The target is a bacterial SnoaL-like domain-containing protein.

Target sequence: MSEPLVVALSKRQLEAYNRADLDAFCACYHADVMVLDHEGTCTTRGMDAFRERYRTMFDAHRDVHGRVDERIVLGEHVVELEHWSRVRKDTGERVSGTVVVRYTEQDGLIRIAEFLRPRG

Starting minibinder sequence: GEEEREEAIEEAKELLAELKEDHRDILEYLRELKRQQPREQQRKIRRFIRKVRKVQAENLEELEEILELLEGGGEEAVDEFYRFFRRYYSGGQ

This is the structural model for those sequences.
């Protein structure tokens, strides 16, 4: 039984994220990608804005790392508890937190990323 | 100073209330998701919820400790609070 596509995509984008590989990271996402906050508000729409969001983040930080220990798989959706950490280049401060994320696959790519609580 | 500390106290109290509301909202979502699933999947979702609740408790404890330091006159906690505040609103990933 092969792994659900949305899970494979979530792992692939996380691997790229952990390498700060913007091209590989964005390749996991749909041209019409939407990033939603916990209230369902779209904070990033489309590949141009999505790429710029993460380019800015990768440029401003080093030691970018995410880890996912648990996944709930629901058809084209996966819900993950992600632990993230990175170092701000401007201050040298390590910042870290945890977020619940839901990824939705459509047309073979991640179409929607929802950053649910807890944030921190 | 004193003025900045008092402002941080008020903002910390507001954030604490917001954090508790956010925590409740995601738990309601996960519990409803669980109820819609077969028994085997429900066990997995219960484990997921336990991990979420552990993280929530850690975040609450951290903010509550910061608020206690601020209320006790600890000016050094002002910087600690605003680091927590910025982390909370950074969006995570």
């Amino acid at each position: 039984m092969s792994e659900p596509l949305v899970v494979a995509l979530s792992k692939r984008q996380l691997e790229a994220y952990n390498r700060a590989d913007l091209d590989a990271f964005c390749a996991c996402y749909h041209a019409d990608v939407m990033v939603l906050d916990h209230e369902g508000t779209c904070t990033t729409r489309g590949m141009d804005a999505f790429r710029e969001r993460y380019r800015t983040m990768f440029d401003a930080h080093r030691d970018v790392h995410g880890r996912v220990d648990e996944r709930i798989v629901l058809g084209e959706h996966v819900v993950e508890l992600e632990h993230w950490s990175r170092v701000r280049k401007d201050t040298g401060e390590r910042v870290s937190g945890t977020v619940v994320v839901r990824y939705t696959e459509q047309d073979g790519l991640i179409r929607i990323a929802e950053f649910l609580r807890p944030r921190g | 100073g004193e003025e900045e500390r008092e402002e941080a106290i008020e903002e910390a109290k507001e954030l604490l209330a917001e954090l508790k509301e956010d925590h409740r909202d995601i738990l309601e979502y996960l519990r409803e998701l669980k109820r819609q699933q077969p028994r085997e999947q429900q066990r997995k979702i219960r484990r997921f919820i336990r991990k979420v609740r552990k993280v929530q408790a850690e975040n609450l404890e951290e903010l509550e400790e910061i608020l206690e330091l601020l209320e006790g006159g600890g000016e050094e906690a002002v910087d600690e609070f605003y680091r927590f505040f910025r982390r909370y609103y950074s969006g995570g990933q």

All structures and binding outcomes here are predictions from modelled interfaces, and none was measured.

In trial 1, with G to P at position 92, the binder was predicted to bind more avidly. In the binder's C-terminal tail, the glycine had offered only a backbone hydrogen bond to target R86. Proline kept that bond, added one to target Y17, and nestled against target W84, V99 and F115. Filling this hydrophobic patch probably outweighed neighbouring Q93 losing its hold on target Y17 and E82. The mutation was carried forward.

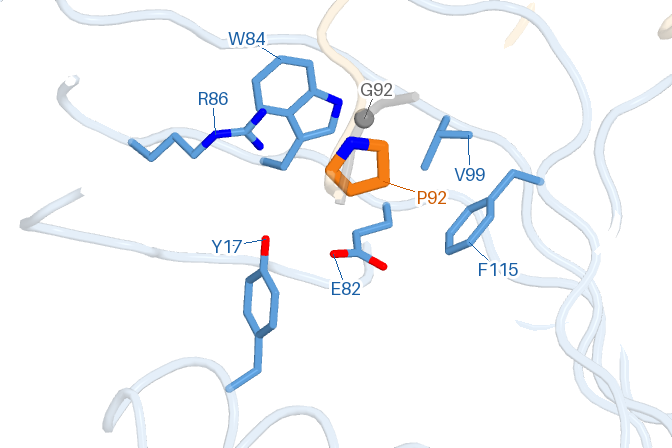
G to P at position 92 near target Y17, W84, V99 and F115, with the old side chain gray, the new one orange and target residues blue. These views use one predicted model apiece and draw its polar contacts as dashes; only those that persist from model to model count as bonds in the text.

In trial 2, the binder bearing G to P at position 91 was modelled to engage the target more tightly than the best design so far. Either residue made the same backbone hydrogen bond to target R86. Further along, binder Q93 recovered target Y17 and E82, while P92 gave up its bond to Y17. Replacing a flexible glycine may have steadied the tail, and this proline stayed too.

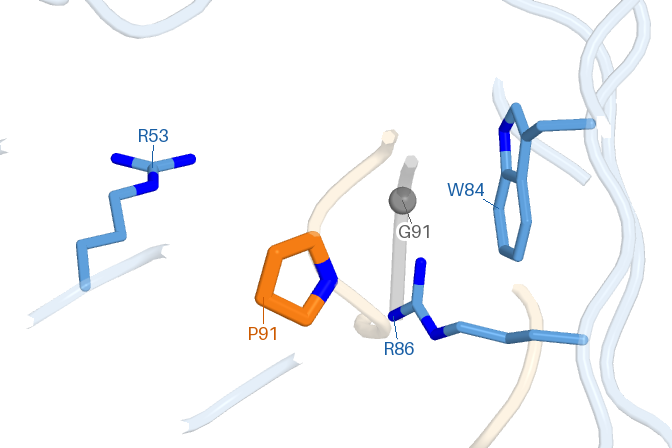
G to P at position 91, with target R53, W84 and R86.

Trial 3, Q to D at position 93, came out as affinity-lowering in the prediction. The binder's terminal glutamine had lain against target Y17 and F115 and hydrogen-bonded to E82, Y103 and, through its backbone, Y17. Aspartate touched only target Y54. A shorter, negative side chain was probably a poor partner for the acidic E82, and we kept glutamine.

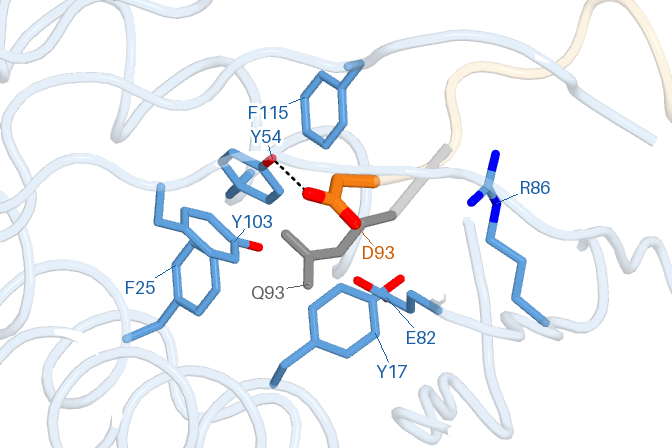
Q to D at position 93, with target Y17, Y54, E82, Y103 and F115.

In trial 4, with Q to D at position 41, R to S at position 87 and Q to D at position 93, the binder was expected to bind about as before. Binder D41, in helix 2, lost the hydrogen bond to target V73's backbone. In helix 3, where arginine had leaned on target S96, serine bonded to that residue's backbone and touched V95. Binder D93 again lost glutamine's network, but now formed a salt bridge with target R53. Either gain might have offset the losses, and none of these mutations was adopted.

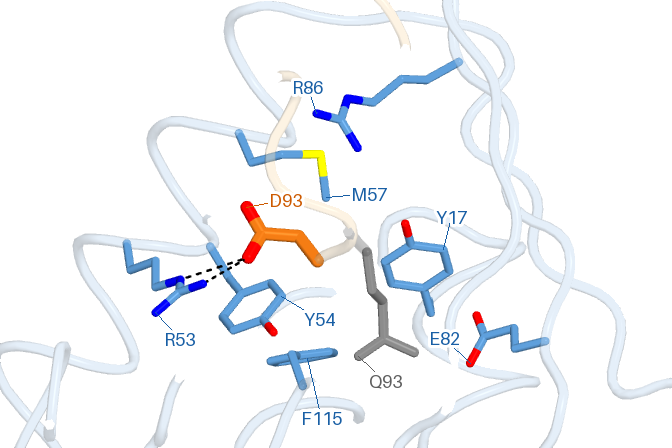
Q to D at position 93, with target Y17, R53, Y54 and E82.

In trial 5, the binder bearing R to M at position 47, F to Y at position 48 and R to M at position 86 was predicted to engage the target far less tightly than the best design so far. The methionines gave up salt bridges to target E70 and E93, respectively. Binder F48, in helix 2, had covered target strand residues E70, I72, V79, E80, L81 and V100. Tyrosine hydrogen-bonded to the backbone of E80 and L81 but left both valines. Lost charge pairing and poorer hydrophobic packing could both have contributed, and the set was dropped.

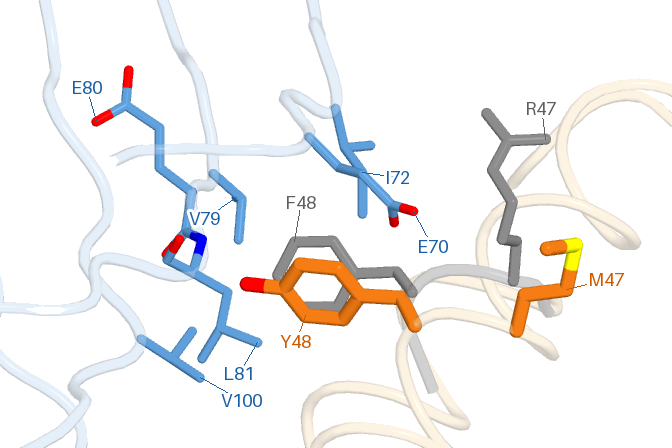
F to Y at position 48 and R to M at position 47, with target E70, I72, V79, L81 and V100.

Trial 6, D to R at position 22, was computed to lower affinity. This helix 1 aspartate had only grazed target R117, whereas arginine reached target H38 and P118. Meanwhile binder I26 and L33 slipped off target V100 and I72. A positive charge may have been unwelcome beside the target's loop carrying R117 and R119, so aspartate remained.

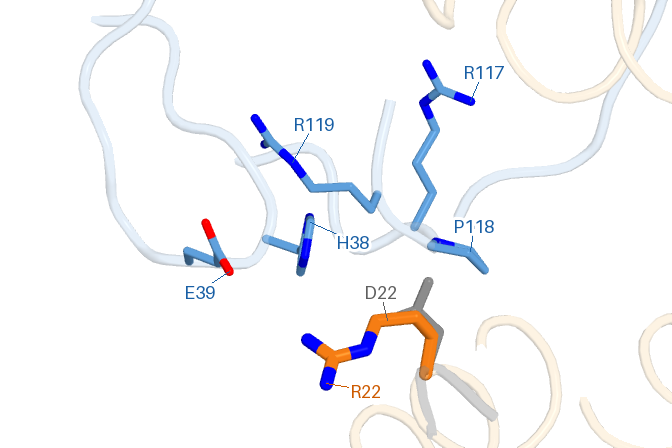
D to R at position 22, with target H38, R117, P118 and R119.

In trial 7, with F to Y at position 48, V to I at position 52 and Q to N at position 93, the binder was expected to bind far less avidly. Binder Y48 again traded contact with target V79 and V100 for backbone hydrogen bonds. Isoleucine met target L81 just as valine had. Binder N93 touched only target Y54, suggesting that even a neutral amide needed glutamine's reach. We cannot divide the blame, and all three were discarded.

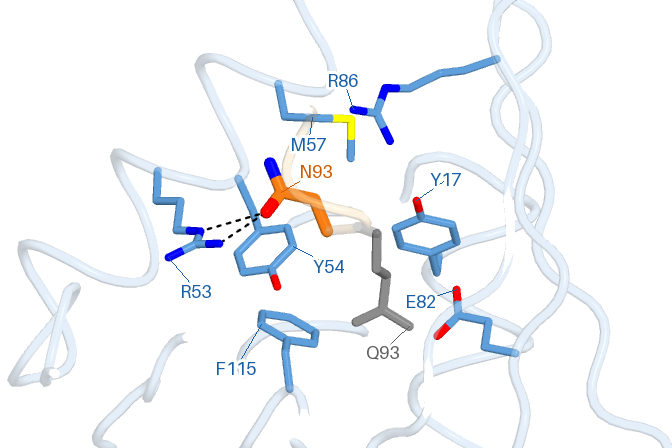
Q to N at position 93, with target Y17, Y54, E82 and F115.

In trial 8, the binder bearing R to K at position 47 was modelled to engage the target about as tightly as the best design so far. Lysine preserved both the packing and the salt bridge with target E70, so either long, positive side chain seemed to serve. Arginine stayed.

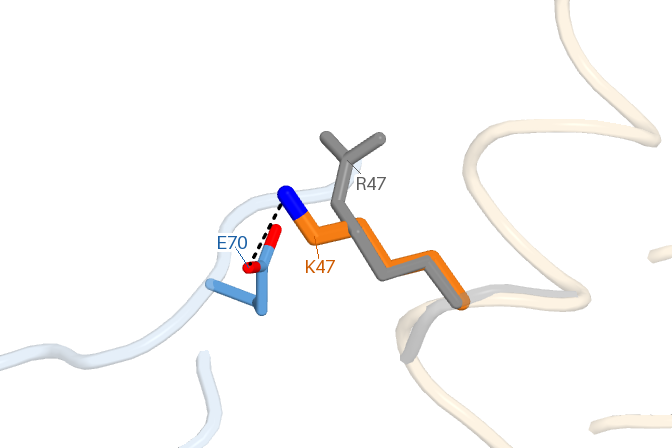
R to K at position 47, with target E70.

Trial 9 combined D to E at position 22, I to R at position 26 and Q to A at position 56, and was predicted to lower affinity sharply. Binder E22 reached target P118 and R119, while A56 lost a faint contact with P118. In helix 1, isoleucine had rested against target V100 and L116, and arginine retained only V100. A charge on that hydrophobic surface was a plausible cause, though it was not tested alone. Nothing was retained.

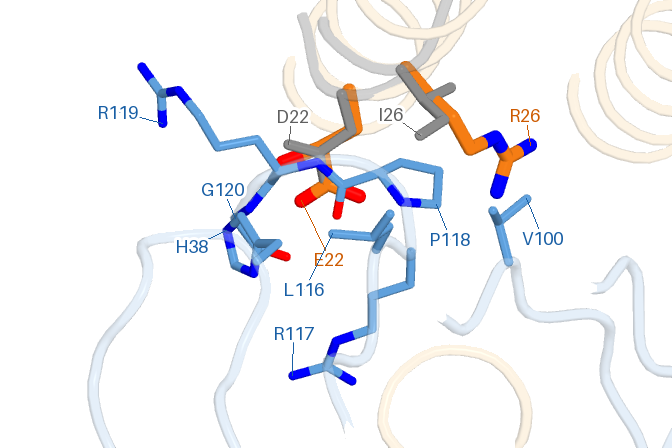
I to R at position 26 and D to E at position 22, with target V100, L116, P118 and R119.

In trial 10, with R to K at position 83, R to Y at position 86 and P to D at position 92, the binder was expected to bind less avidly. Position 83 remained marginal to the interface, and binder Y86 lost the salt bridge to target E93. Binder D92 stayed against target V99 and F115, hydrogen-bonded to W84 and R53, and paired with R117. These polar gains may not have repaid the loss of the proline ring or the old salt bridge, and the set was left behind.

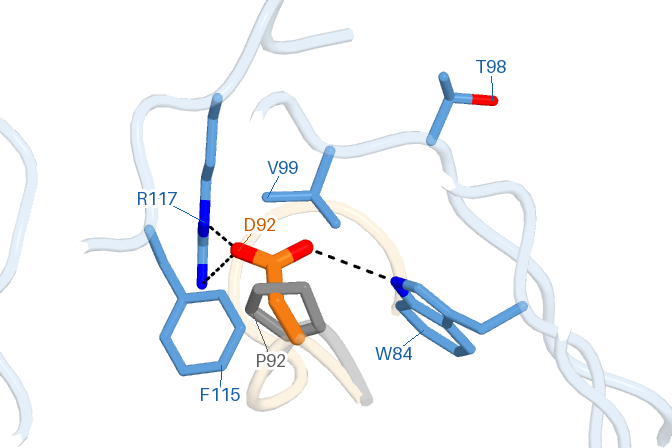
P to D at position 92, with target W84, V99, F115 and R117.

In trial 11, the binder bearing R to K at position 83, R to W at position 86 and Q to Y at position 93 was computed to engage the target less tightly than the best design so far. Binder K83 changed little, and W86 forfeited the salt bridge to target E93. Binder Y93 kept the hydrogen bonds to target E82 and Y103 and reached L14 and W84, but left F115. With the tail still well engaged, the lost salt bridge was one possible explanation. These mutations were also set aside.

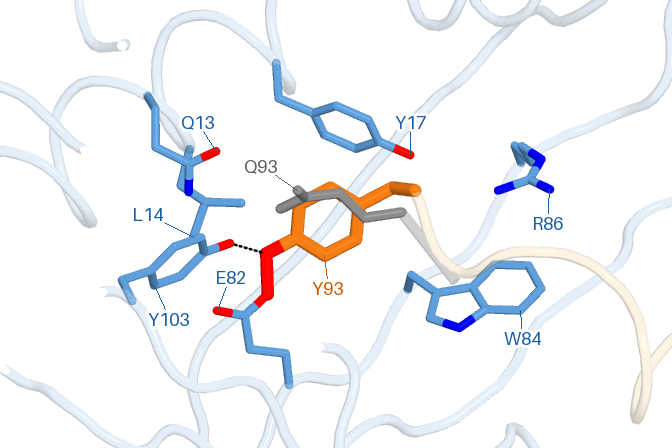
Q to Y at position 93, with target L14, Y17, E82, W84 and Y103.

Trial 12, Y to D at position 29, was predicted to lower affinity. This helix 1 tyrosine had hydrogen-bonded to target R102 and leaned on L116. Aspartate made no lasting contact, although its charge might have suited R102. It was probably too short and lacked the ring's packing surface, so we kept tyrosine.

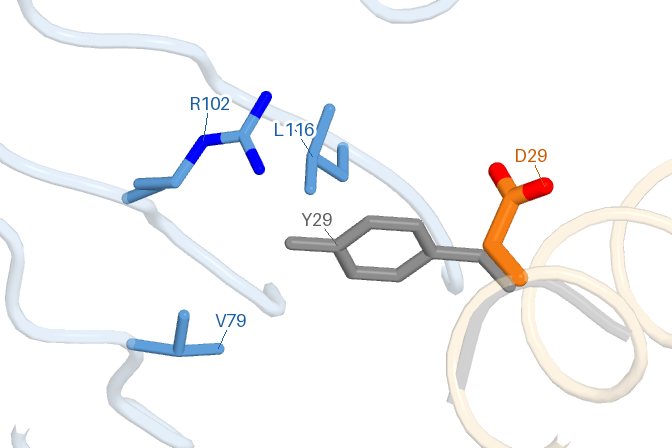
Y to D at position 29, with target V79, R102 and L116.

In trial 13, with K to Q at position 44, F to H at position 48 and R to L at position 86, the binder was expected to bind far less avidly. Binder Q44 made new contacts with target I72 and the backbone of R71, while L86 lost target E93. Binder H48 no longer reached target E70, V79 or V100. Like tyrosine, this more polar ring seemed ill suited to the hydrophobic patch, though neither was tried alone. The set was dropped.

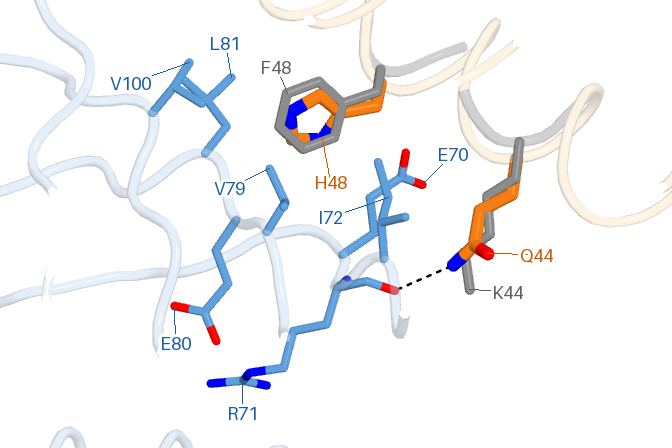
F to H at position 48 and K to Q at position 44, with target R71, I72, V79 and V100.

In trial 14, the binder bearing Q to A at position 41 was modelled to engage the target about as tightly as the best design so far. Alanine removed the hydrogen bond to target V73's backbone and put nothing in its place. That bond apparently contributed little, but with no gain, glutamine remained.

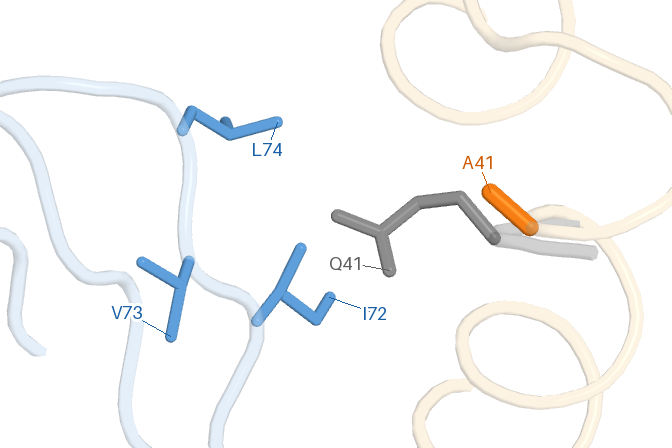
Q to A at position 41, with target I72, V73 and L74.

Trial 15, I to Y at position 26, was computed to lower affinity greatly. Tyrosine kept isoleucine's contacts with target V100 and L116 and added R117, including a hydrogen bond to its backbone. However, binder Y29 lost target L116, and binder L33 lost target I72. The larger side chain may have pushed helix 1 out of its seat, and isoleucine stayed.

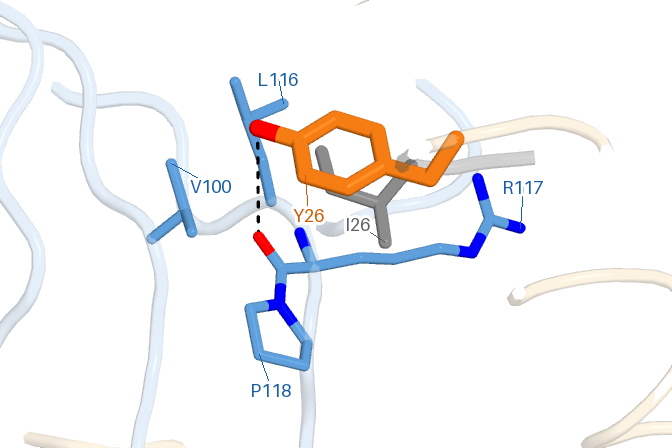
I to Y at position 26, with target V100, L116 and R117.

In trial 16, with E to D at position 18, R to S at position 87 and S to A at position 90, the binder was predicted to bind more avidly. Binder D18 formed a salt bridge with target R119, where glutamate had had no stable partner. Binder S87 again touched target V95 and bonded to S96's backbone, and A90 met target W84 as serine had. The new salt bridge and hydrogen bond may both have helped, though no mutation was isolated. All three were carried forward.

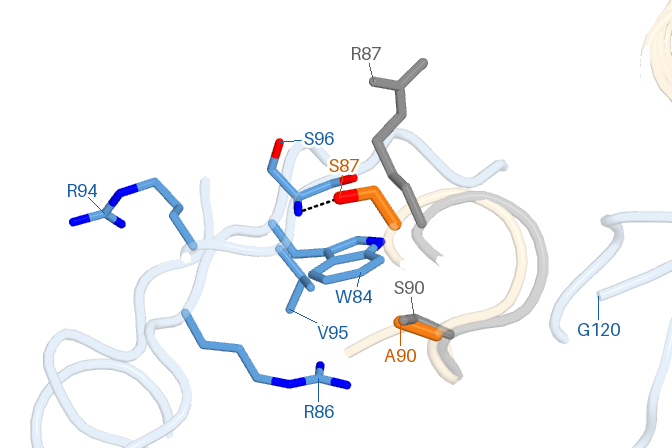
R to S at position 87 and S to A at position 90, with target W84, V95 and S96.

In trial 17, the binder bearing Q to L at position 41 was expected to engage the target about as tightly as the new best design so far. Leucine exchanged the hydrogen bond to target V73 for a nonpolar contact with I72. The position again looked tolerant, and we kept glutamine.

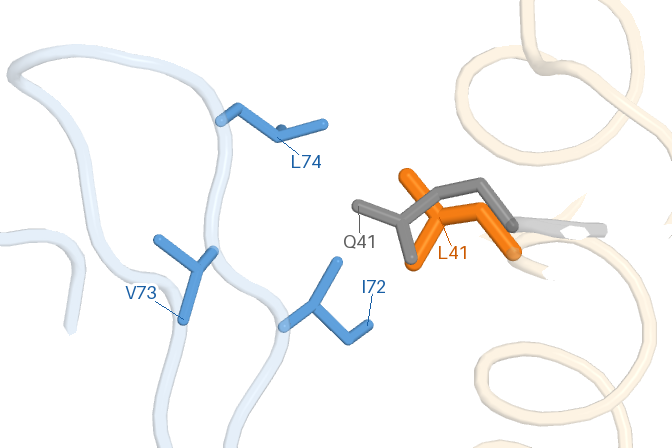
Q to L at position 41, with target I72, V73 and L74.

Trial 18 brought together I to F at position 26, L to F at position 30 and R to L at position 86, and was predicted to lower affinity sharply. Binder F26 spread from target V100 onto L116 and R117, and F30 reached target V79, where leucine had just skimmed I72. Binder Y29 again lost target L116, hinting at crowding along helix 1. The salt bridge from position 86 and the hydrogen bond from binder S87 also disappeared, so the cause remained uncertain. None was kept.

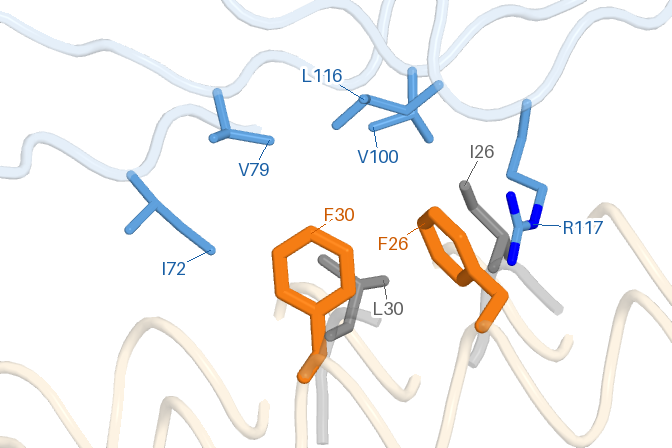
I to F at position 26 and L to F at position 30, with target V79, V100, L116 and R117.

In trial 19, with P to E at position 91, the binder was expected to bind much as before. Glutamate preserved the backbone hydrogen bond to target R86. The earlier gain here may therefore have come from replacing glycine, without requiring proline itself. Proline stayed.

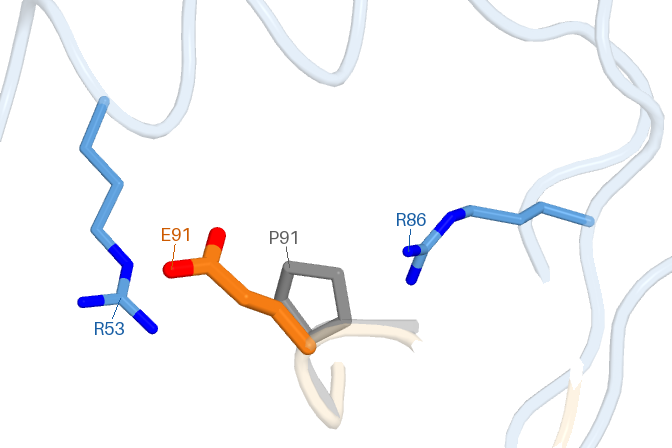
P to E at position 91, with target R53 and R86.

The best design overall was the one from trial 16, carrying D18, S87, A90, P91 and P92. It was predicted to bind far better than the starting design, with a confidently modelled interface.

Final sequence: GEEEREEAIEEAKELLADLKEDHRDILEYLRELKRQQPREQQRKIRRFIRKVRKVQAENLEELEEILELLEGGGEEAVDEFYRFFRSYYAPPQ

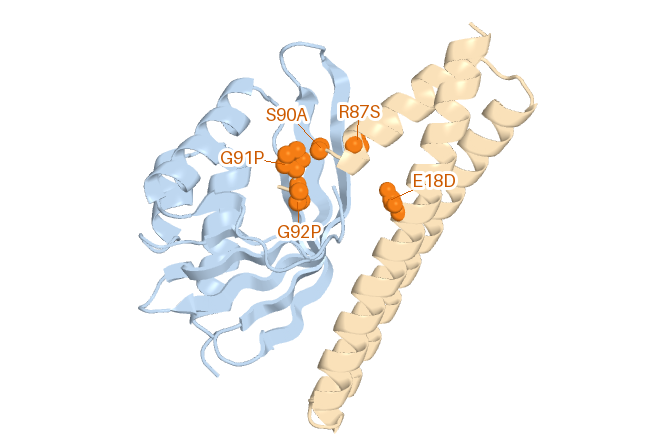
The whole final complex, with the target pale blue, the binder pale orange and side chains that differ from the start as orange spheres.

So what does this target want from a binder? In the tail, the predictions favor proline at 92 against target W84, V99 and F115, a residue less flexible than glycine at 91, and glutamine at 93 to reach target Y17, E82 and Y103. Along the helices, they favor isoleucine at 26 beside target V100, tyrosine at 29 for target R102 and L116, and phenylalanine at 48 over target I72, V79, L81 and V100, although the evidence at 48 came only from combined mutations.

Around that core, they favor complementary charges: acidic residues at binder 18 and 22 near target R119, arginine or lysine at 47 for target E70, and arginine at 86 for target E93. Serine at 87 may help through the target's backbone, while position 41 is forgiving. The predictions argue against aromatic or charged residues at 26, a positive charge at 22, short side chains at 29 or 93, and polar rings at 48. Every variant that gave up binder R86 also fared worse, though always alongside other mutations. Above all, they favor preserving the existing fit, since new contacts often came at the expense of those their neighbours already made.